Mutating a helical minibinder against MraZ

A tryptophan sits on a strand of the transcriptional regulator MraZ from Verrucomicrobiota, offering a broad, flat ring for a binder to lean on. Nearby runs a helix bearing a second tryptophan and several leucines, with polar and acidic residues around the edges. The binder is an 80-residue miniprotein that lays two helices across this surface. Nothing here has been tested in an assay: the structures and all effects on binding are a model's predictions.

Target sequence: MPGLVVKADSMSPFMGEYRHRLEQNRVTLPGRWRQATTTKAFVLALWPVGVDQHLLALPPGWWAKLLSKTSEGELTDDELAATERVLGGSVAWVELDNAGRLALPEHMVSRAGIAGEVVLVGRLDKFELWEPQRYAEVLQESRKIASSVLKRLKI

Starting binder: DEDDDDESSREFRRRIRRLFQRFFLIMAILIAAFMSSSKNGTASPDQFKSFLESLKELFRAFLRQFRKLIREHRRKRREQ

Folding the sequences together gives this model.
């Protein structure tokens, strides 16, 4: 498509789910995702914090958007320090290589329970990486919740 | 001193504190992620450039939000 411009992830570049094999803790991002965004770097996080159920990949623009969201309250100094301590061991900076693969830190892959295969799950402006069995279980519950939410929004 | 403690001024100060707290927390997250990556001696010039661009984007977003809060505060003051 000549002239196609992906402007600062104005669209939701990460849609769909894809199953891939990890090779030396590397995973290829779907071609559709790589074509839909100019972003080559992500903050990878063990998620939820303290649970380590899966990995969450957050592009740099997502962090800037977070500042524009309204926060309901202030953090105490103790709460901030606790959060910083946990995050110091639970995040990594990862980039796509020339072959379109992310190199995932072994300790994060292990803590997320991911071994041979991984499911890449688009969440519109971010994406997740899951152990396949665990994702299948969560997806069934997620479908029930999503149905309820959409009914409340009258869609 | 009473003007400093009215509800408009207190709301403005609360919003500023929240903005700074979020900015510093996000900064800490980005720094932790990059430092984790660089501990193995593997930070390339491309990785450092990407990190700097992320910090620049975050700072621009911070400035936009800061200016927005100042404009809203000045507007409320004029309407009094």

At the start, the binder's first helix covers target W63, L66 and L67 and reaches the strand carrying W93. Its second helix runs from target W93 and E95 toward A64 and S68. Each mutant is compared with the parent sequence, meaning the best design so far, and mutations are always in the binder.

The first mutant is R17Y/L19F/S50L. In the parent sequence, R17 forms a salt bridge with target E74, L19 grazes target L67, and S50 rests on target W93 while hydrogen bonding to E95. The mutant scores below its parent and is dropped. The model cannot place it reliably, so there are no new contacts to read. Trading polar partnerships for bulk may be the cost.

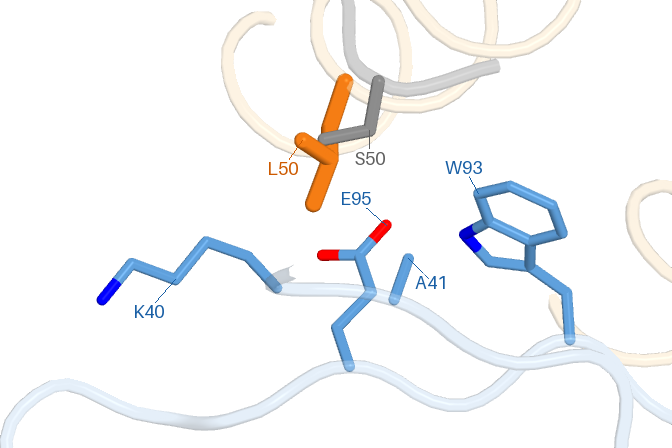
S50L near target K40, A41, W93 and E95, with the old side chain gray, the new one orange and target residues blue. These views use one predicted model apiece and draw its polar contacts as dashes; the text counts only contacts that most of the models share.

Next comes R22E/A33L/F62E. R22 hydrogen bonds to the target backbone at L67 and K69 and touches S71. A33 nestles against target V43, V91, A92 and W93, sharing a backbone hydrogen bond with W93, while F62 just reaches target L67. The calculation strongly disfavors this mutant and finds no dependable pose. Glutamate cannot donate hydrogen bonds as arginine does, and leucine may crowd the strand, but the effects cannot be separated.

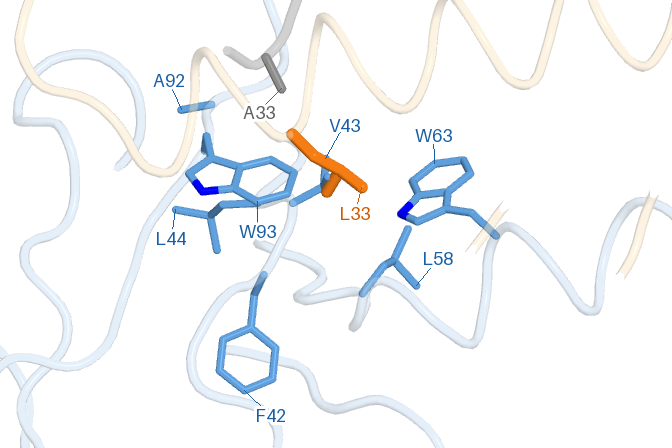
A33L laid onto the parent's pose, among target V43, W63, A92 and W93.

R17H/A33W/E57L changes the arginine paired with target E74, the alanine against the target strand, and a glutamate lying on target A64. It scores far below the parent sequence, with its position on the target uncertain. One plausible reading is that where the two backbones come close enough to hydrogen bond, there is little room for either leucine or tryptophan.

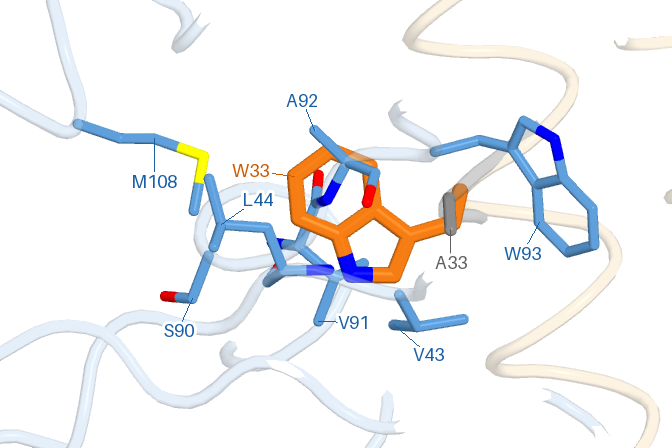
A33W laid onto the parent's pose, beside target V43, V91, A92 and W93.

In L19Y/F34M, both original residues make only glancing contact, L19 with target L67 and F34 with target W93. The result is about level with the parent sequence, which stays. Y19 and M34 settle more fully against those same partners, and binder R18 and S36 gain hydrogen bonds to the target backbone, while binder E57 leaves target A64. The contacts do not explain why this brings no gain.

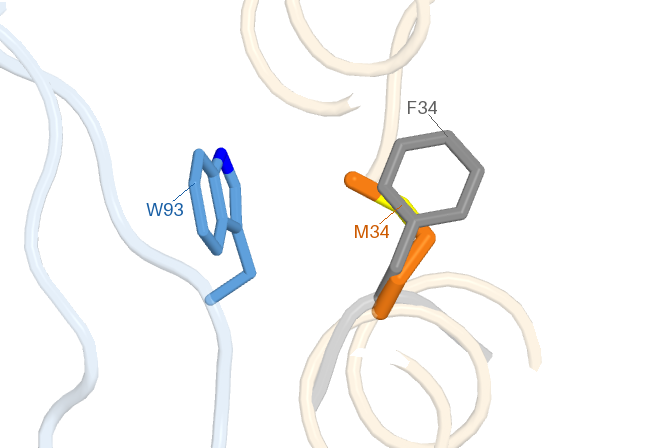
F34M next to target W93.

Q47V replaces a glutamine in the second helix that lies against target E95. It scores above the parent sequence and is carried forward. V47 keeps the E95 contact and also meets target W93. Elsewhere, binder S44 hydrogen bonds to target E95, D46 meets target K40 and L19 meets target L67, though E57 slips off target A64. The gain belongs to this lone mutation, probably because a compact nonpolar side chain suits the tryptophan ring and lets its neighbors settle.

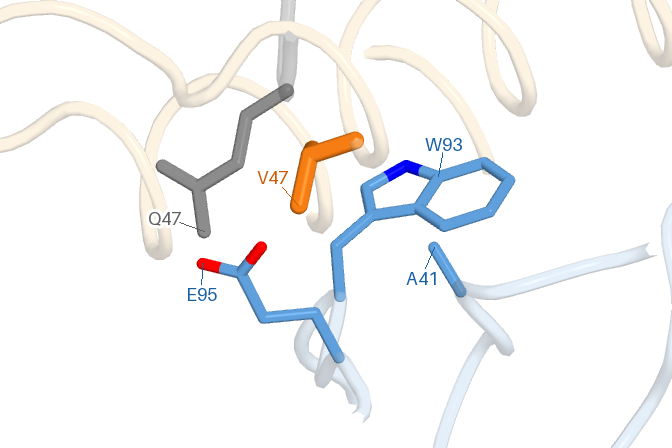
Q47V with target A41, W93 and E95.

I29V/S50T/F62N alters both helices. I29 lies against target W63 and L87, S50 now touches target A41 and W93 and hydrogen bonds to the A41 backbone, and F62 skims target L67. This combination is heavily disfavored, and no clear binding mode emerges. Valine may underfill the hydrophobic patch, threonine may fit poorly by the strand, or losing the phenylalanine may unsettle the binder itself.

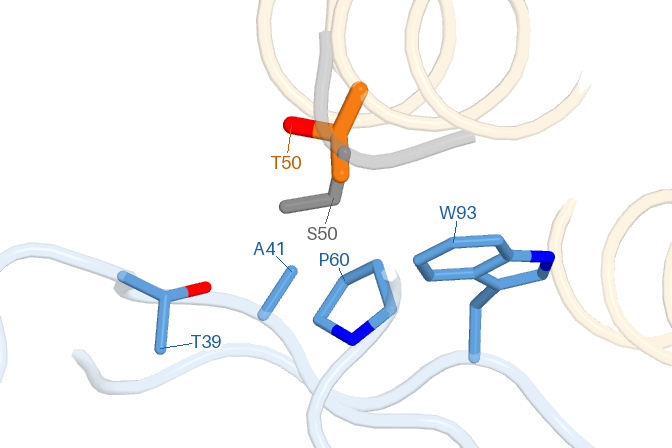
S50T among target T39, A41, P60 and W93.

K68R swaps one positive side chain for another at a position with no lasting target contact. The calculation is essentially indifferent, and the lysine stays. The arginine finds no steady partner either, which fits the unchanged outcome.

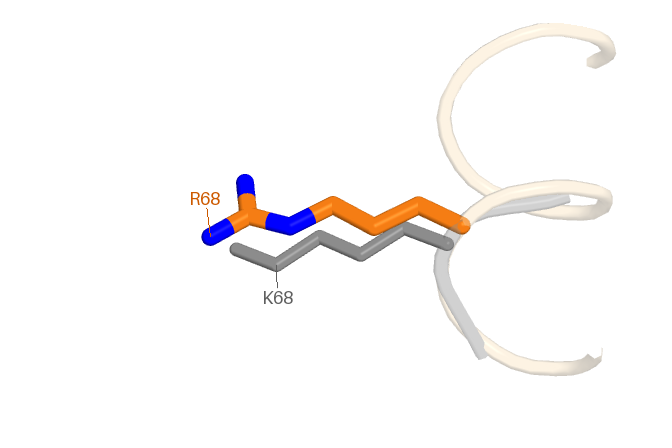
K68R, with no target residue near enough to be drawn.

In L30A/E57Q, the original leucine presses on target W63 and makes a backbone hydrogen bond to target W93, while E57 only brushes target A64. The mutant falls far below the parent sequence and cannot be positioned with confidence. The leucine is the likelier loss, since alanine would cover much less of the tryptophan, although neither mutation is tested alone.

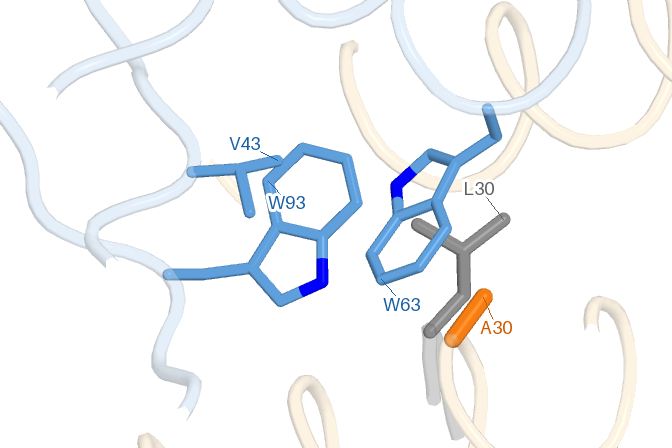
L30A beside target V43, W63 and W93.

D46F/S54R replaces an aspartate that touches target K40 and sits near the like charge of E95, along with a serine against target P60. It is strongly disfavored by the calculation, leaving no trustworthy pose. Any relief from removing the charge repulsion seems outweighed, perhaps because these much larger side chains do not fit where the second helix approaches the target.

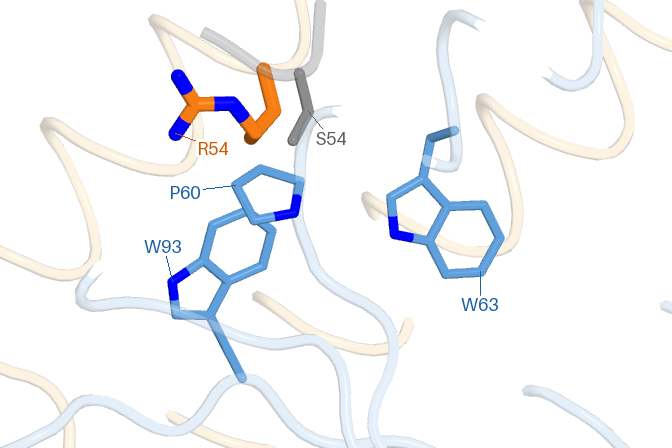
S54R near target P60, W63 and W93.

S50P/A61Y changes the serine beside target A41 and W93 and the alanine facing target A64. It scores far below the parent sequence, and its placement is unresolved. Either mutation could be responsible: proline lacks the backbone hydrogen that a helix relies on, and tyrosine needs far more space than a contact between alanines is likely to leave.

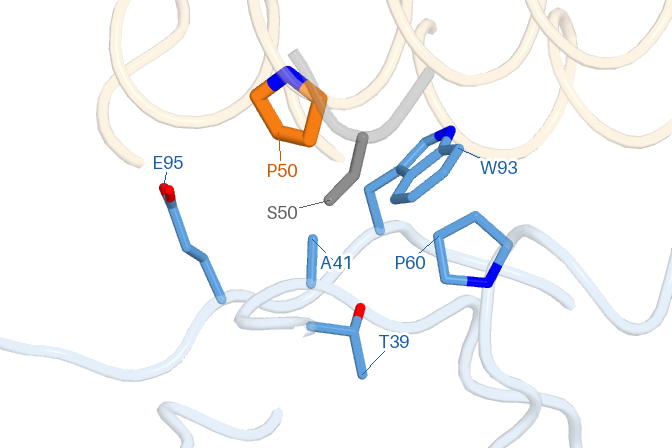
S50P with target A41, P60, W93 and E95.

R22N/Q65I acts near the end of the target helix, where binder R22 currently leans on target S71 and binder Q65 on target S68. The calculation favors the pair, and both join the parent sequence. N22 hydrogen bonds to the side chain and backbone of target T70, and I65 spreads over target L67, S68 and S71. Binder L25 also picks up target E84, while F34 loses target W93. A short amide may suit the polar groups here while isoleucine extends the nonpolar cover, but the credit cannot be divided.

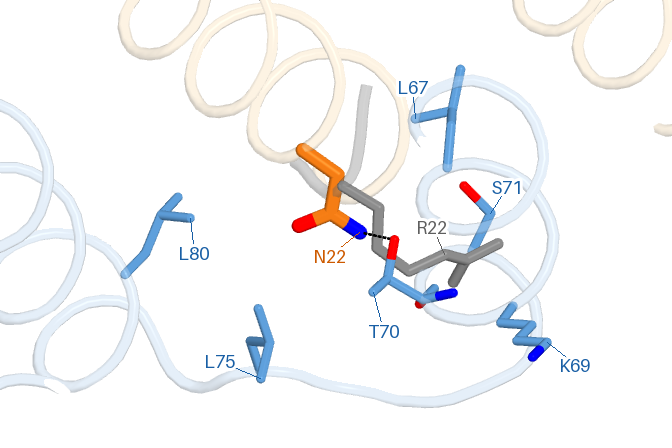
R22N among target L67, K69, T70, S71 and L80.

R14W/S44E/L58R involves an arginine salt-bridged to target E74, a loop serine hydrogen bonded to target E95, and a leucine against target L67. The mutant lands far below its parent, without a reliable pose. Each change has a plausible cost: a salt bridge is removed, a negative charge arrives beside an acidic target residue, and a positive charge enters a hydrophobic patch.

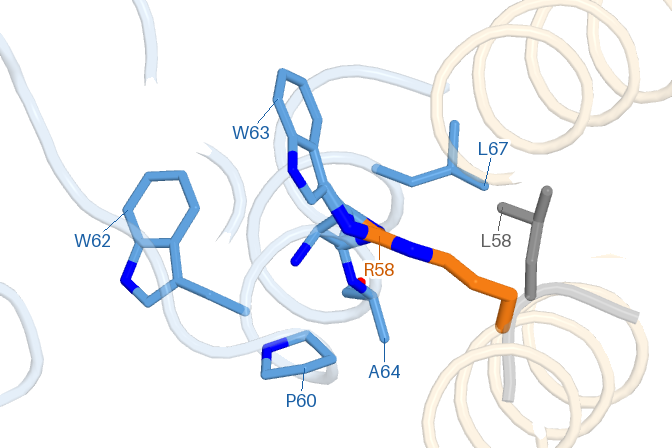
L58R near target P60, W63, A64 and L67.

In S50A/F51Y/E57L, the serine touches target A41 and W93, the phenylalanine also touches W93, and the glutamate hardly reaches target A64. This mutant scores above the parent sequence and replaces it. A50 and Y51 keep the same partners, and L57 only skirts target P60, G61 and A64, so the contacts say little about why. Alanine is small and favors helices, which would fit the poor showing of the leucine, threonine and proline mutants at position 50, but its companions may matter as much.

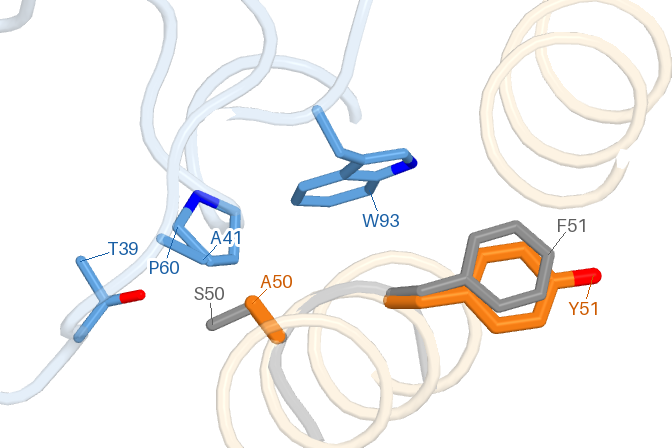
S50A and F51Y around target A41, P60 and W93.

F23K/L25N/F62Y makes three nonpolar residues more polar. F23 sits on target L67, L25 lies against target E84, and F62 is at the fringe of target L67. The calculation disfavors it by a wide margin and gives no convincing arrangement of the complex. Lysine seems a poor replacement for an aromatic ring against leucine, though the other mutations could contribute.

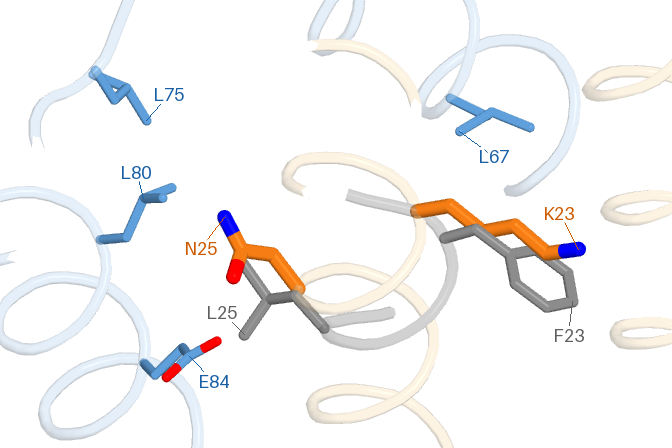
L25N and F23K with target L67, L75, L80 and E84.

L25N/K68R/R71E again changes the leucine beside target E84, now with two residues that lack steady target contacts. It is favored, and all three mutations are kept. N25 hydrogen bonds to target E84, and R68 forms a salt bridge with target E72. Binder N22 adds contacts with target S71 and L80, and R18 bonds to the target backbone at L75. Giving the acidic rim polar partners is a likely benefit. Context matters, too: K68R alone made no difference in an earlier parent, and L25N has just appeared in a losing mutant.

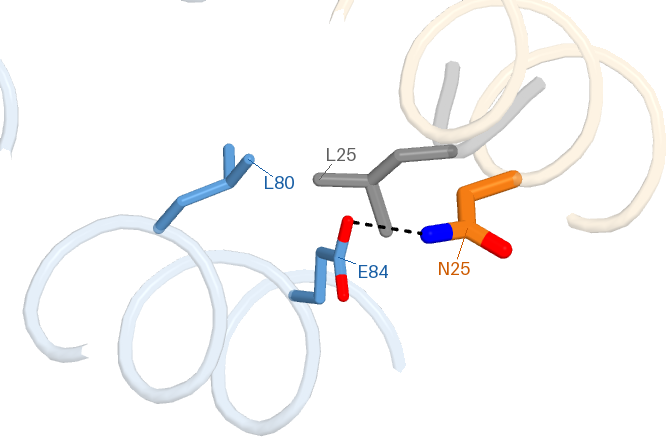
L25N beside target L80 and E84.

L58V shortens a leucine that rests against target L67. It scores about the same as the parent sequence and is not adopted. V58 contacts target W63 instead, and binder R18 loses its hydrogen bond to the target L75 backbone. The position appears to tolerate a smaller hydrophobic residue that can still reach part of the same patch.

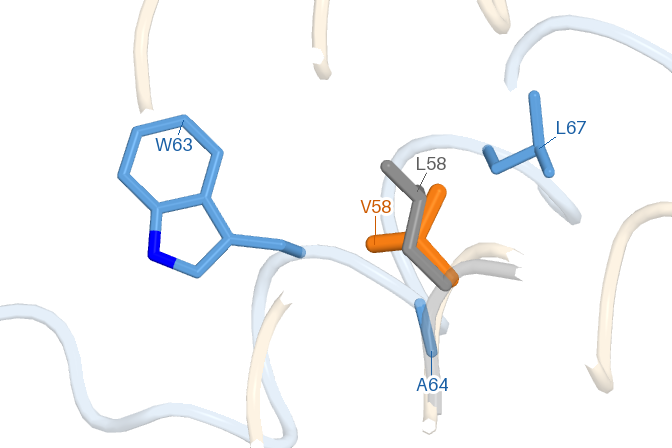
L58V among target W63, A64 and L67.

F62Y/E72D makes two conservative changes. F62 has only marginal contact with target L67, and the binder's own E72 has no consistent partner on the target. The mutant scores far below the parent sequence, and the model cannot settle on a pose. The interface contacts do not account for this. Every mutant that replaces F62 has fared badly, hinting at a role in the binder's own packing, but none changes it alone.

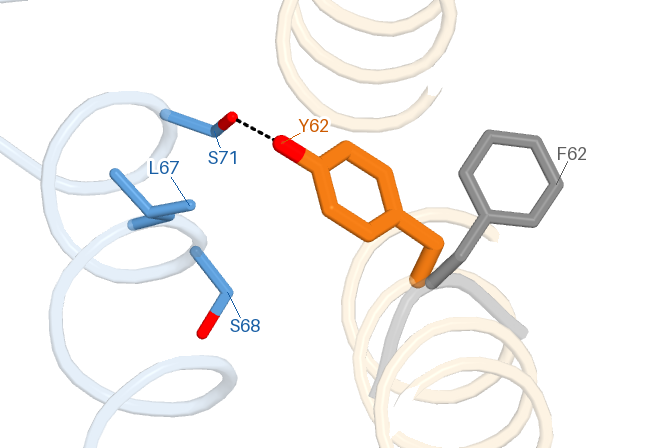
F62Y near target L67, S68 and S71.

In N22G/I26L/L57T, the asparagine hydrogen bonds to target T70 and S71 and touches L80, the isoleucine covers target W63, L66 and L67, and the leucine lightly brushes target P60, G61 and A64. The calculation strongly disfavors the mutant. G22 loses the hydrogen bonds, while L26 and T57 keep their predecessors' partners. On the second helix, binder R64 lets go of target S68 and E72, and I65 also loses target E72. The missing asparagine is the most visible explanation, and glycine may weaken the helix as well.

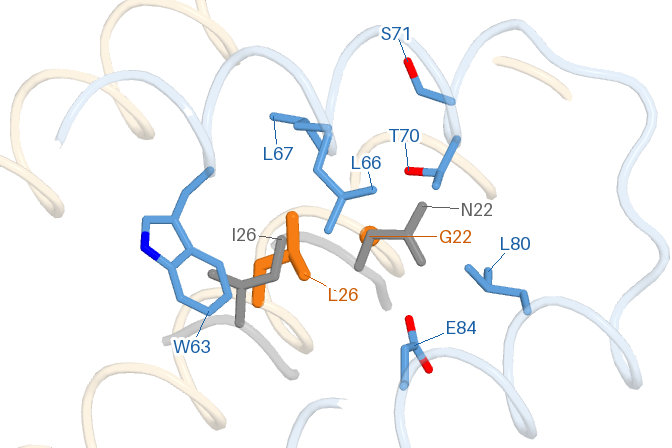
I26L and N22G with target W63, L66, L67, T70 and S71.

N22D/N25S/L58T changes the asparagine bonded to target T70 and S71, the asparagine bonded to target E84, and the leucine on target L67. It scores below the parent sequence. D22 keeps a hydrogen bond to the target T70 side chain but loses those to its backbone and to S71. S25 still bonds to target E84, T58 scarcely reaches the hydrophobic patch, and binder R64 again loses target S68 and E72. Aspartate's lack of a donor group and threonine's weaker nonpolar contact may both count against it.

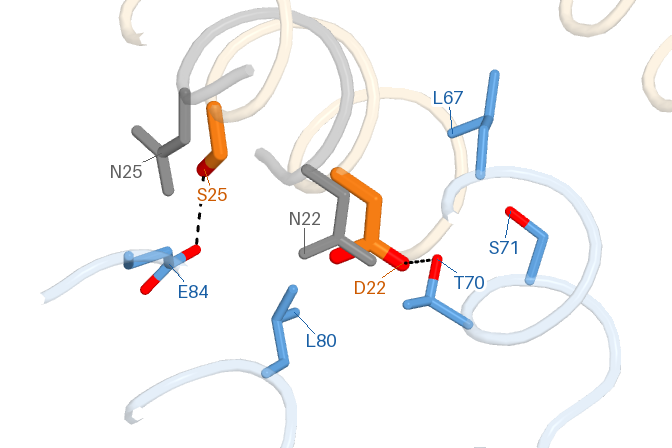
N22D and N25S near target T70, S71, L80 and E84.

The best design overall is therefore the parent sequence established by L25N/K68R/R71E. It carries R22N/L25N/Q47V/S50A/F51Y/E57L/Q65I/K68R/R71E, scores far above the starting binder and has a confidently predicted interface.

Final binder: DEDDDDESSREFRRRIRRLFQNFFNIMAILIAAFMSSSKNGTASPDVFKAYLESLKLLFRAFLRIFRRLIEEHRRKRREQ

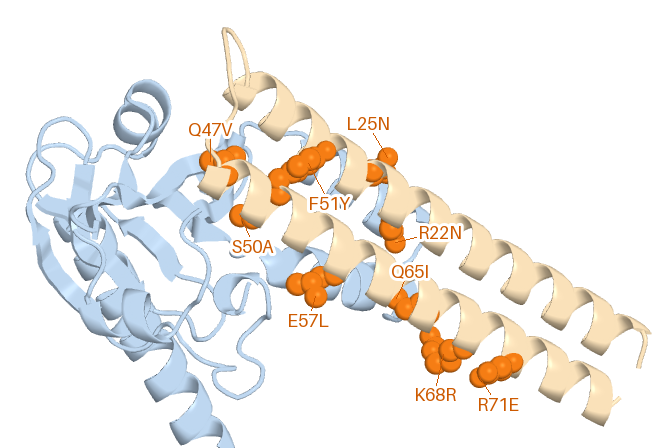
The whole final complex, with the target pale blue, the binder pale orange and side chains that differ from the start as orange spheres.

The predictions favor a binder with a nonpolar center and a polar rim. Hydrophobic residues at binder positions 19, 23, 26, 29, 30, 58 and 65 cover the patch around target W63 and L67. Target W93 is met by a compact nonpolar residue at binder position 47, a small one at 50 and an aromatic one at 51, with valine at 47 the only gain traced to a single mutation. At the rim, the favored design places asparagine at 22 for target T70 and S71, a hydrogen bond donor at 25 for target E84, serine at 44 for target E95, and arginines at 64 and 68 for target E72.

The warnings are less certain, because they come from mutations made in combination. The predictions favor avoiding bulk at binder positions 33, 50, 54 and 61, proline or glycine within the contacting helices, and charge at 23 or 58. They also favor keeping a full-sized hydrophobic side chain at 30, the amide at 22, and the phenylalanine at 62, however little of the target that ring seems to touch.